User: Which surface of the target, a response regulator receiver domain-containing protein from Pseudoduganella, does this 66-residue minibinder cover?

Target: MTLPLPRILVVDDNRDAADILAELLTLHGMTARAVYGGAEAIAFAALYEPHLVLLDLGMPEVDGYAVARALRSQPGNQPYIVALTAWDDVATQVRVREAGFNRHVAKPSSLPAILRIIGEHAKVAPDGARAEEPAAPPGGQPPVAG

Starting binder: MEILRRYFNDAELEVFRRRVREGRDSGDPFEVEVYRVVRFLREYFVSDEDEAEELEEELVEYFEEE

Computed backbone of the complex, before any changes:
Amino acid sequence: MTLPLPRILVVDDNRDAADILAELLTLHGMTARAVYGGAEAIAFAALYEPHLVLLDLGMPEVDGYAVARALRSQPGNQPYIVALTAWDDVATQVRVREAGFNRHVAKPSSLPAILRIIGEHAKVAPDGARAEEPAAPPGGQPPVAG
Amino acid sequence: MEILRRYFNDAELEVFRRRVREGRDSGDPFEVEVYRVVRFLREYFVSDEDEAEELEEELVEYFEEE
């Protein structure tokens, strides 16, 4: 019996960091791909159809909020979008919600915390024996401390 | 080694070792490859400067065992 793996997209302009994170996620039973810029993320998401996107907001030449808005404006598949940010203040939480992210995670975090979010919100198959919940809509979520 | 084990299991550590090995096989200095792994850890998982320095030392030892 073969179950499809959740498709995860990692967006981070630090190529080595994005690749390493994607490999760790693959080790943990996901299909994970890395892209290194906003335009690349928008174009690839249309083809890849990710269940969940980890989007780094710390990319200095990429407006990650604009990337999230662009992903939300695409027809068809709507992934669960997680913002990875160094800031967790109220202003950041508002900007993240308004751009259409489902959740944000303060950096630094932990690999188990990231895996838990993926297991709860990537809709293909949960890791372990928990009942699957549908992807959460944007807004209202507390930040996840790592 | 104690700090590495709090963050990662053996299979996860092998991901780091494989990437260091591949970089060295392509001609990068060992120190550059260790730096890349440490920058990943500092970006995503480790904020404390003393802990990051200790993790770097442990990673060097871990990779030298090969």
């Amino acid at each position: 019996m073969t179950l499809p793996l959740p498709r995860i997209l990692v967006v981070d302009d630090n190529r080595d960091a994005a690749d390493i994170l994607a490999e760790l996620l693959t080790l943990h039973g996901m299909t994970a791909r890395a892209v290194y810029g906003g335009a690349e993320a928008i174009a690839f998401a249309a083809l890849y159809e990710p269940h969940l996107v980890l989007l780094d907001l710390g990319m200095p030449e990429v407006d990650g909020y604009a990337v999230a808005r662009a992903l939300r404006s695409q027809p068809g598949n709507q992934p669960y979008i997680v913002a990875l940010t160094a800031w967790d203040d109220v202003a950041t939480q508002v900007r993240v919600r308004e751009a259409g992210f489902n959740r944000h995670v303060a950096k630094p975090s932990s690999l188990p915390a990231i895996l838990r979010i993926i297991g709860e919100h990537a809709k293909v198959a949960p890791d372990g024996a928990r009942a699957e919940e549908p992807a959460a809509p944007p807004g209202g979520q507390p930040p996840v401390a790592g | 080694m104690e700090i590495l084990r709090r963050y990662f299991n053996d299979a996860e550590l092998e991901v780091f070792r494989r990437r260091v090995r591949e970089g060295r096989d392509s001609g990068d200095p060992f120190e550059v490859e260790v730096y890349r792994v440490v920058r990943f850890l500092r970006e995503y998982f480790v904020s404390d400067e003393d802990e990051a320095e200790e993790l770097e030392e442990e990673l060097v030892e871990y990779f030298e065992e090969e």

Reply: Two binder helices cover the target helix running from Asp16 to His28, where acidic residues border a hydrophobic strip, and reach target Asp12 and the stretch from Lys107 to Ile114. All structures and mutation effects here come from computational prediction, not measurement. Each round mutates the best binder so far, called the template.

User: What do p.Ala11Ser and p.Arg19Tyr do?

Reply: They are predicted to be neutral, so the template stays. Binder Ser11 still touches target Leu27. Binder Tyr19 gives up salt bridges to target Asp16 and Glu23, but hydrogen-bonds to Asp16 and still lies against Ile20, which may compensate.

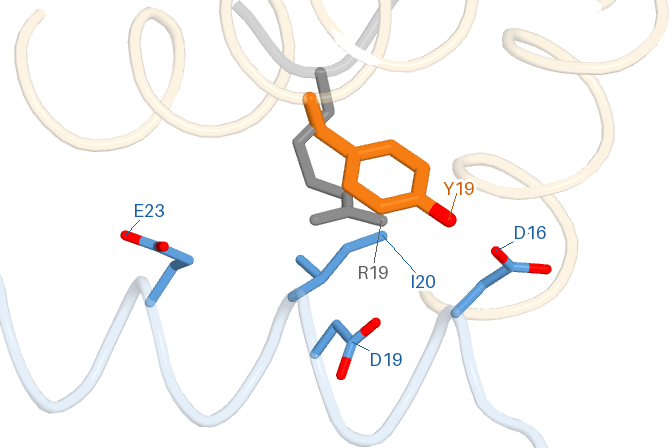
The p.Arg19Tyr site, with the old side chain gray, the new one orange, and target Asp16, Asp19, Ile20 and Glu23 blue. In every panel, a dashed line is a polar contact in that particular model; some don't hold up in repeat predictions, and the text doesn't count them.

User: And p.Glu12Asp with p.Val46Thr?

Reply: That is a predicted loss. Binder Asp12 keeps target His28 and Leu24 but loses Leu27 and Leu111, plausibly because it is a carbon shorter. Binder position 46 only grazes target Pro108 either way.

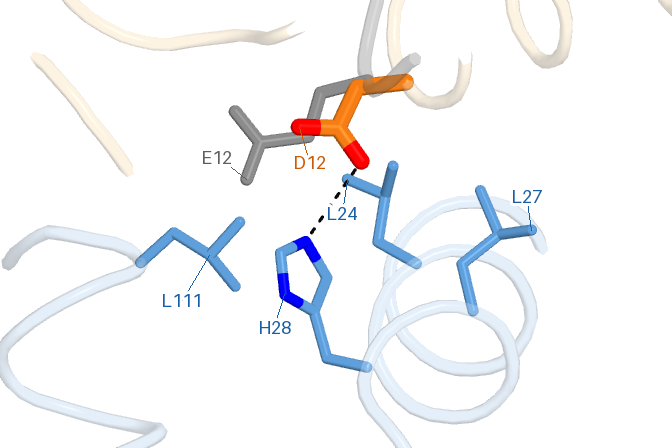
The p.Glu12Asp site with target Leu24, Leu27, His28 and Leu111.

User: What about p.Val15Ala and p.Tyr44Trp?

Reply: The predicted effect is strongly negative. Binder Trp44 reaches target Ile114 but lacks tyrosine's hydrogen bond to target Asp12. Binder Ala15 touches target Leu27 in place of Glu23 and Leu24. Either change could be responsible.

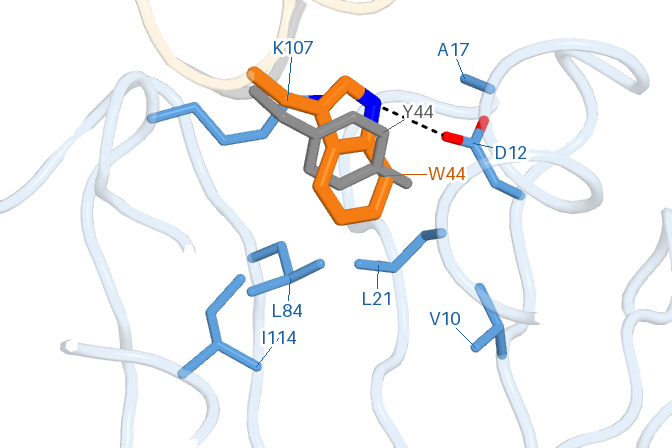
The p.Tyr44Trp site with target Asp12, Leu21, Leu84 and Ile114.

User: How do p.Glu2Arg and p.Phe16Met fare?

Reply: They bring a predicted gain and enter the template. Binder position 2 has no lasting target contact, and binder Met16 only brushes target Ile20, whereas phenylalanine rests on Ile20 and Leu24. Binder Arg19 adds a salt bridge to target Asp19, but the contacts offer no clear explanation.

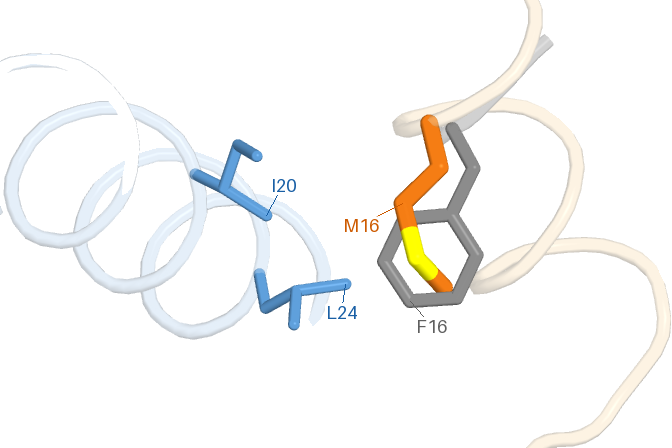
The p.Phe16Met site with target Ile20 and Leu24.

User: What follows from p.Phe40Tyr and p.Phe45Gln?

Reply: The pair is predicted to be deleterious. Binder Tyr40 keeps phenylalanine's partners, but binder Gln45 only skims target Ser109 to Leu111 and loses Ile114. A polar amide probably covers this patch poorly. Binder Arg19 also loses its bridges to target Asp16 and Asp19.

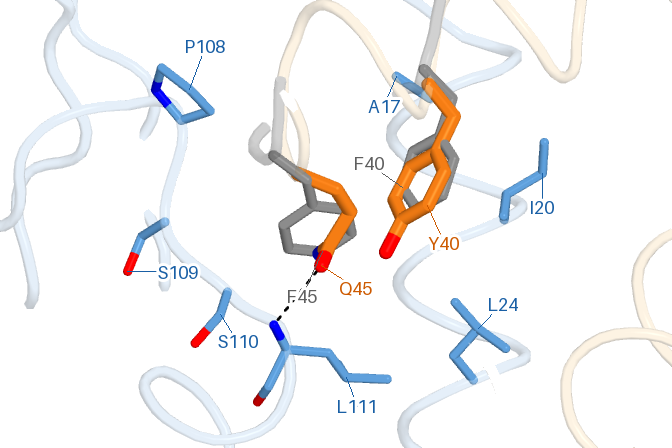
The p.Phe40Tyr and p.Phe45Gln sites with target Ile20, Leu24, Ser109 and Leu111.

User: And p.Val15Thr, p.Arg36Gln and p.Tyr44Pro together?

Reply: They give a large predicted loss, and the binder cannot be placed reliably. Proline strains helices and cannot reproduce binder Tyr44's hydrogen bond to target Asp12, so it is a likely contributor, though the other mutations may matter too.

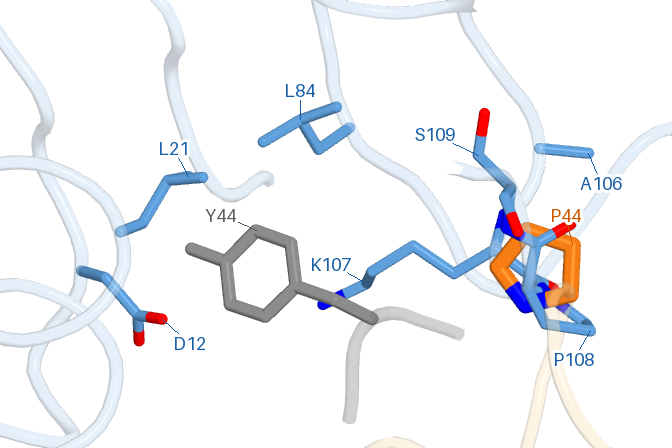
The p.Tyr44Pro variant overlaid on the template's pose, with target Asp12, Leu21, Leu84 and Ser109.

User: What about p.Glu12Asn and p.Arg19Leu?

Reply: These are predicted to be strongly deleterious, leaving the binding arrangement uncertain. In the template, binder Glu12 hydrogen-bonds to target His28, and binder Arg19 pairs with target Asp16, Asp19 and Glu23. Shortening one and removing the other's charge may weaken both attachments.

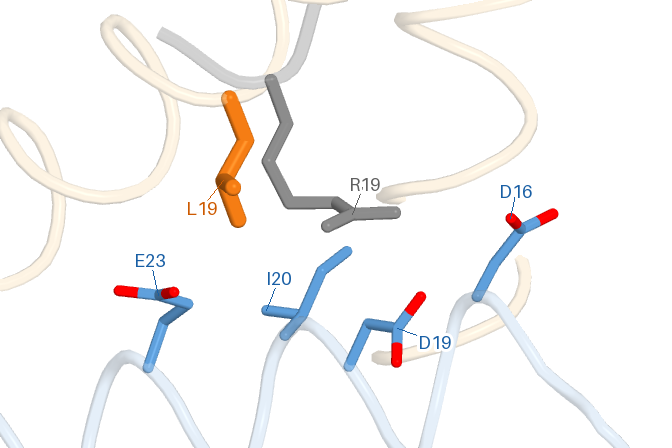
The p.Arg19Leu site with target Asp16, Asp19, Ile20 and Glu23.

User: How does p.Phe40Leu with p.Val46Gln compare?

Reply: It is a large predicted loss, with no dependable placement. The template's Phe40 covers target Ala17, Ile20, Leu21 and Leu24, while its Val46 is peripheral. Altered packing is a possible cause, but there are no reliable new contacts to check.

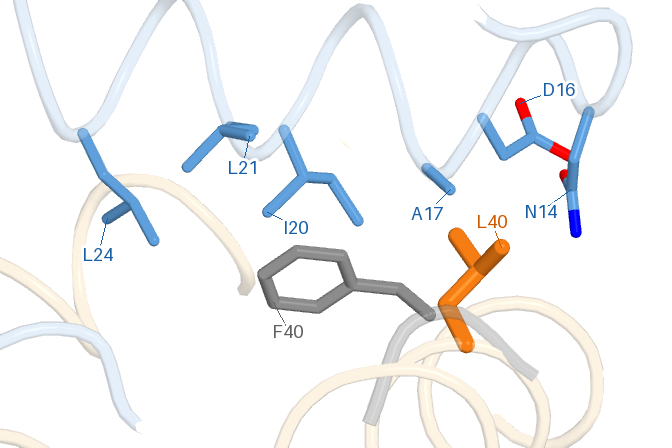
The p.Phe40Leu site with target Ala17, Ile20, Leu21 and Leu24.

User: What do p.Tyr44Phe and p.Phe45Arg do?

Reply: Their predicted effect is strongly negative, and the binder's position is unresolved. One removes the hydroxyl suited to target Asp12, and the other introduces a charge where a ring meets target Leu111 and Ile114. Both could be costly.

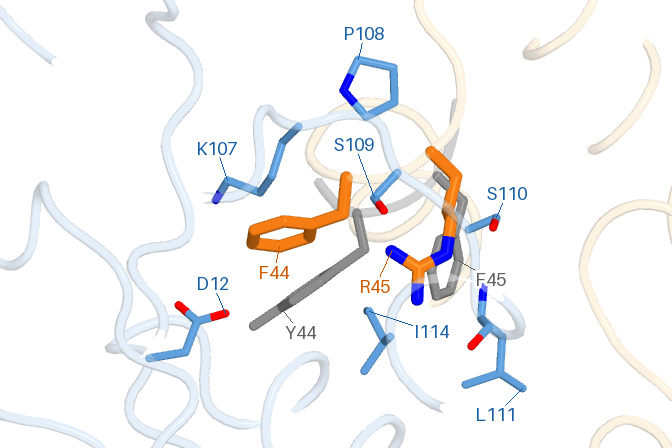
The p.Tyr44Phe and p.Phe45Arg variant overlaid on the template's pose, with target Asp12, Leu111 and Ile114.

User: And p.Phe40Met, p.Glu43Gln and p.Tyr44Phe?

Reply: A large predicted loss results. Binder Met40 loses target Leu21 and Leu24, binder Gln43 trades the salt bridge to target Lys107 for a backbone hydrogen bond, and binder Phe44 touches target Asp12 without hydrogen-bonding. Their shares cannot be separated.

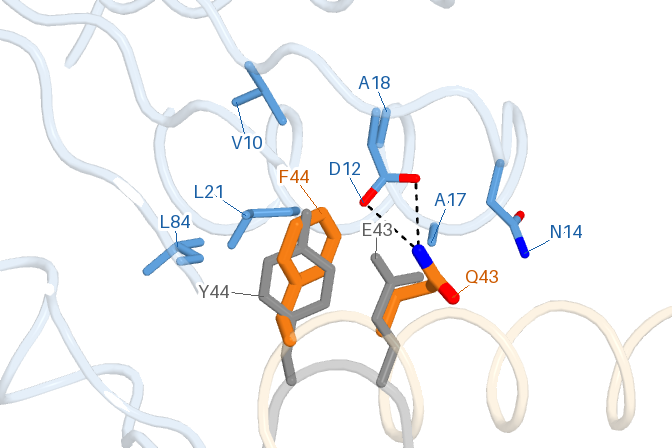
The p.Tyr44Phe and p.Glu43Gln sites with target Asp12, Asn14, Leu21 and Leu84.

User: What about p.Arg18Phe, p.Arg19Tyr and p.Phe40His?

Reply: The set is predicted to be strongly deleterious. Binder Phe18 finds no stable partner, Tyr19 replaces salt bridges with hydrogen bonds, and His40 leaves target Ile20, Leu21 and Leu24 for Asn14 and Asp16. Losing positive charge and hydrophobic cover together may explain it.

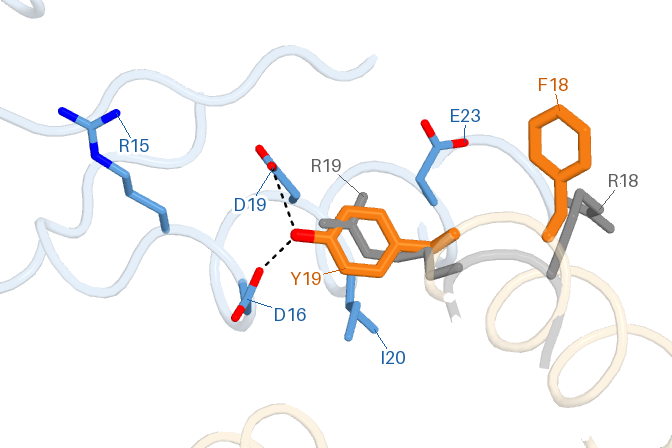
The p.Arg19Tyr and p.Arg18Phe sites with target Asp16, Asp19, Ile20 and Glu23.

User: How do p.Arg36Lys and p.Glu65Arg fare?

Reply: The predicted effect is positive, and both join the template. Binder Lys36 touches target Asp16 without arginine's salt bridge, while binder Arg18 regains a bridge to target Glu23. Binder Arg65 has no persistent contact, although the more positive overall charge may suit this acidic surface.

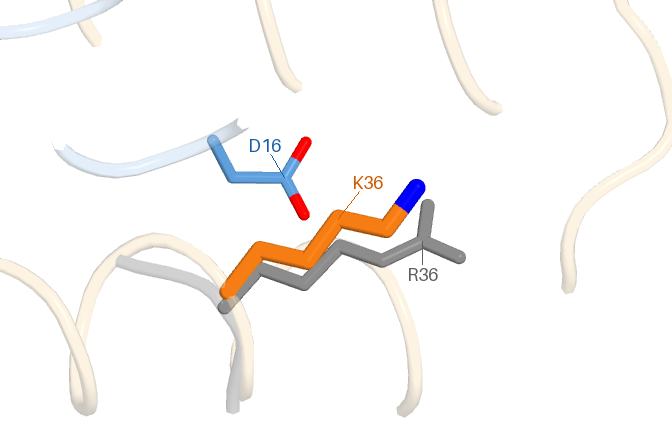
The p.Arg36Lys site with target Asp16.

User: And p.Met16Phe with p.Glu43Ser?

Reply: That gives a predicted loss. Binder Phe16 again rests on target Ile20 and Leu24. Binder Ser43 avoids glutamate's like-charge approach to target Asp12 and Asp56, but gives up the Asn14 hydrogen bond and Lys107 salt bridge for a backbone hydrogen bond to Lys107. Extra packing evidently does not guarantee a gain.

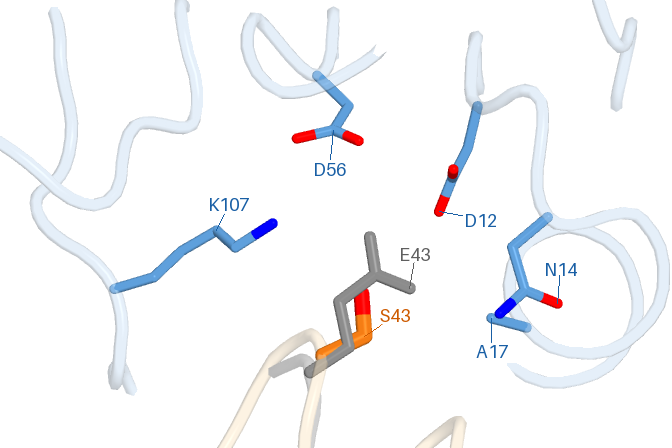
The p.Glu43Ser site with target Asp12, Asn14, Asp56 and Lys107.

User: What about p.Phe40Ala, p.Leu41Ile and p.Glu43Ser?

Reply: Together they are predicted to be deleterious. Binder Ala40 cannot reach target Leu21 or Leu24, and binder Phe45 picks up Leu24 while losing target Ser109 and Ile114. Binder Ser43 hydrogen-bonds to target Lys107. Binder Ile41 has no regular target contact, so any effect is probably indirect.

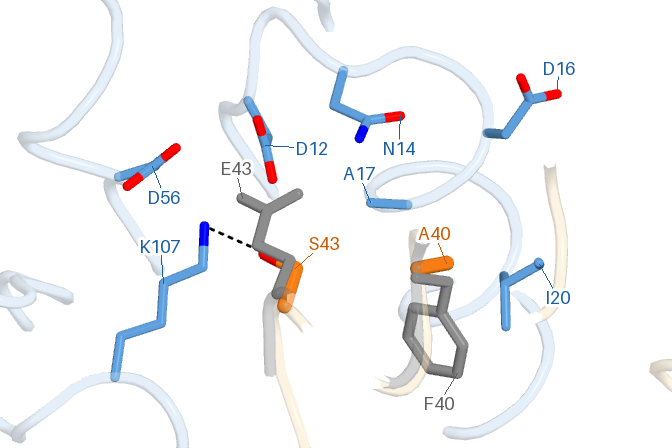
The p.Phe40Ala and p.Glu43Ser sites with target Asp12, Ala17, Ile20 and Lys107.

User: What does p.Phe40Ala do alongside p.Ala52Leu?

Reply: The combination is predicted to be neutral, leaving the template unchanged. Binder Phe45 takes over target Leu21 and Leu24 at the expense of Ser109 and Ile114, perhaps making up for the missing ring. Binder Leu52 makes no sustained target contact but might also offset a cost.

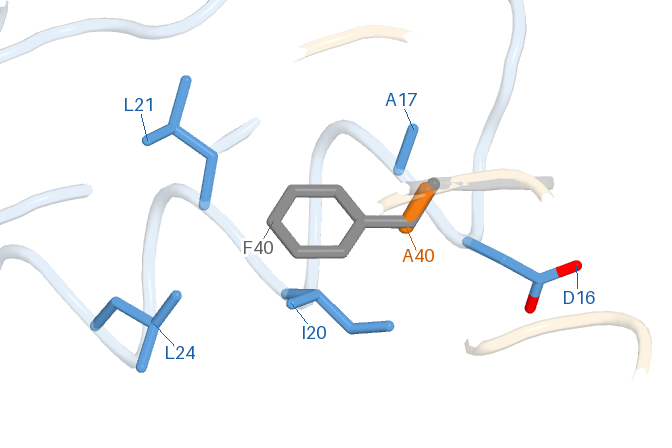
The p.Phe40Ala site with target Ala17, Ile20, Leu21 and Leu24.

User: And p.Arg5Tyr, p.Glu43Ser and p.Ala52Leu?

Reply: They are predicted to be beneficial and are carried forward. Binder Ser43 again makes a backbone hydrogen bond to target Lys107 and removes a negative charge near target Asp12 and Asp56. That may help, but serine also appears in losing rounds, so its value may depend on context. Binder Tyr5 and Leu52 have no stable target partners and could act through the fold.

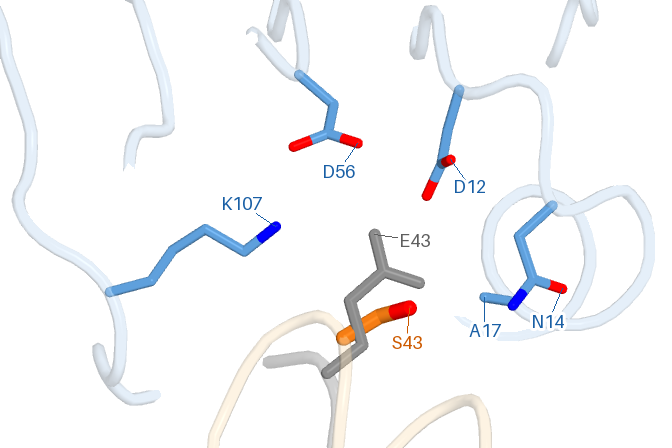
The p.Glu43Ser site with target Asp12, Asn14, Asp56 and Lys107.

User: Which design is best overall?

Reply: The template from that round, which has a confidently modelled interface and a large predicted gain over the start. It carries p.Glu2Arg, p.Arg5Tyr, p.Phe16Met, p.Arg36Lys, p.Glu43Ser, p.Ala52Leu and p.Glu65Arg.

Its sequence: MRILYRYFNDAELEVMRRRVREGRDSGDPFEVEVYKVVRFLRSYFVSDEDELEELEEELVEYFERE

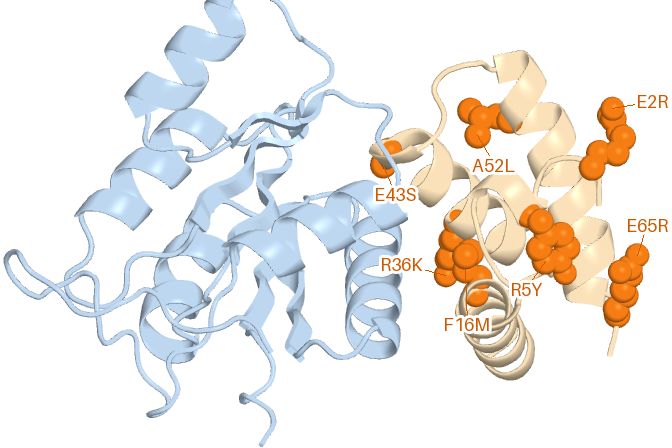
The final complex, with the target pale blue, the binder pale orange and the mutated side chains as orange spheres.

User: What does this target want from a binder?

Reply: The predictions favor an aromatic center. Binder Tyr44 combines hydrophobic packing with hydrogen bonds to target Asp12 and the Ser109 backbone, and binder Phe45 covers target Leu111 and Ile114. Binder Phe40 spans the strip from target Ala17 to Leu24, although alanine is tolerated there in one combination.

Around that center, they favor binder Glu12 reaching target His28 and nearby leucines, binder Val15 against target Leu24, and positive side chains at binder positions 18, 19, 36 and 39 facing target Asp16 and Glu23. Flexible Met16 and small, uncharged Ser43 belong to the best binder, but no round tests a mutation alone, so individual credit is tentative.

With the same caution, the predictions argue against replacing binder Tyr44, putting polar or charged groups at position 45, shortening Glu12, or removing Arg19's charge while also weakening another contact.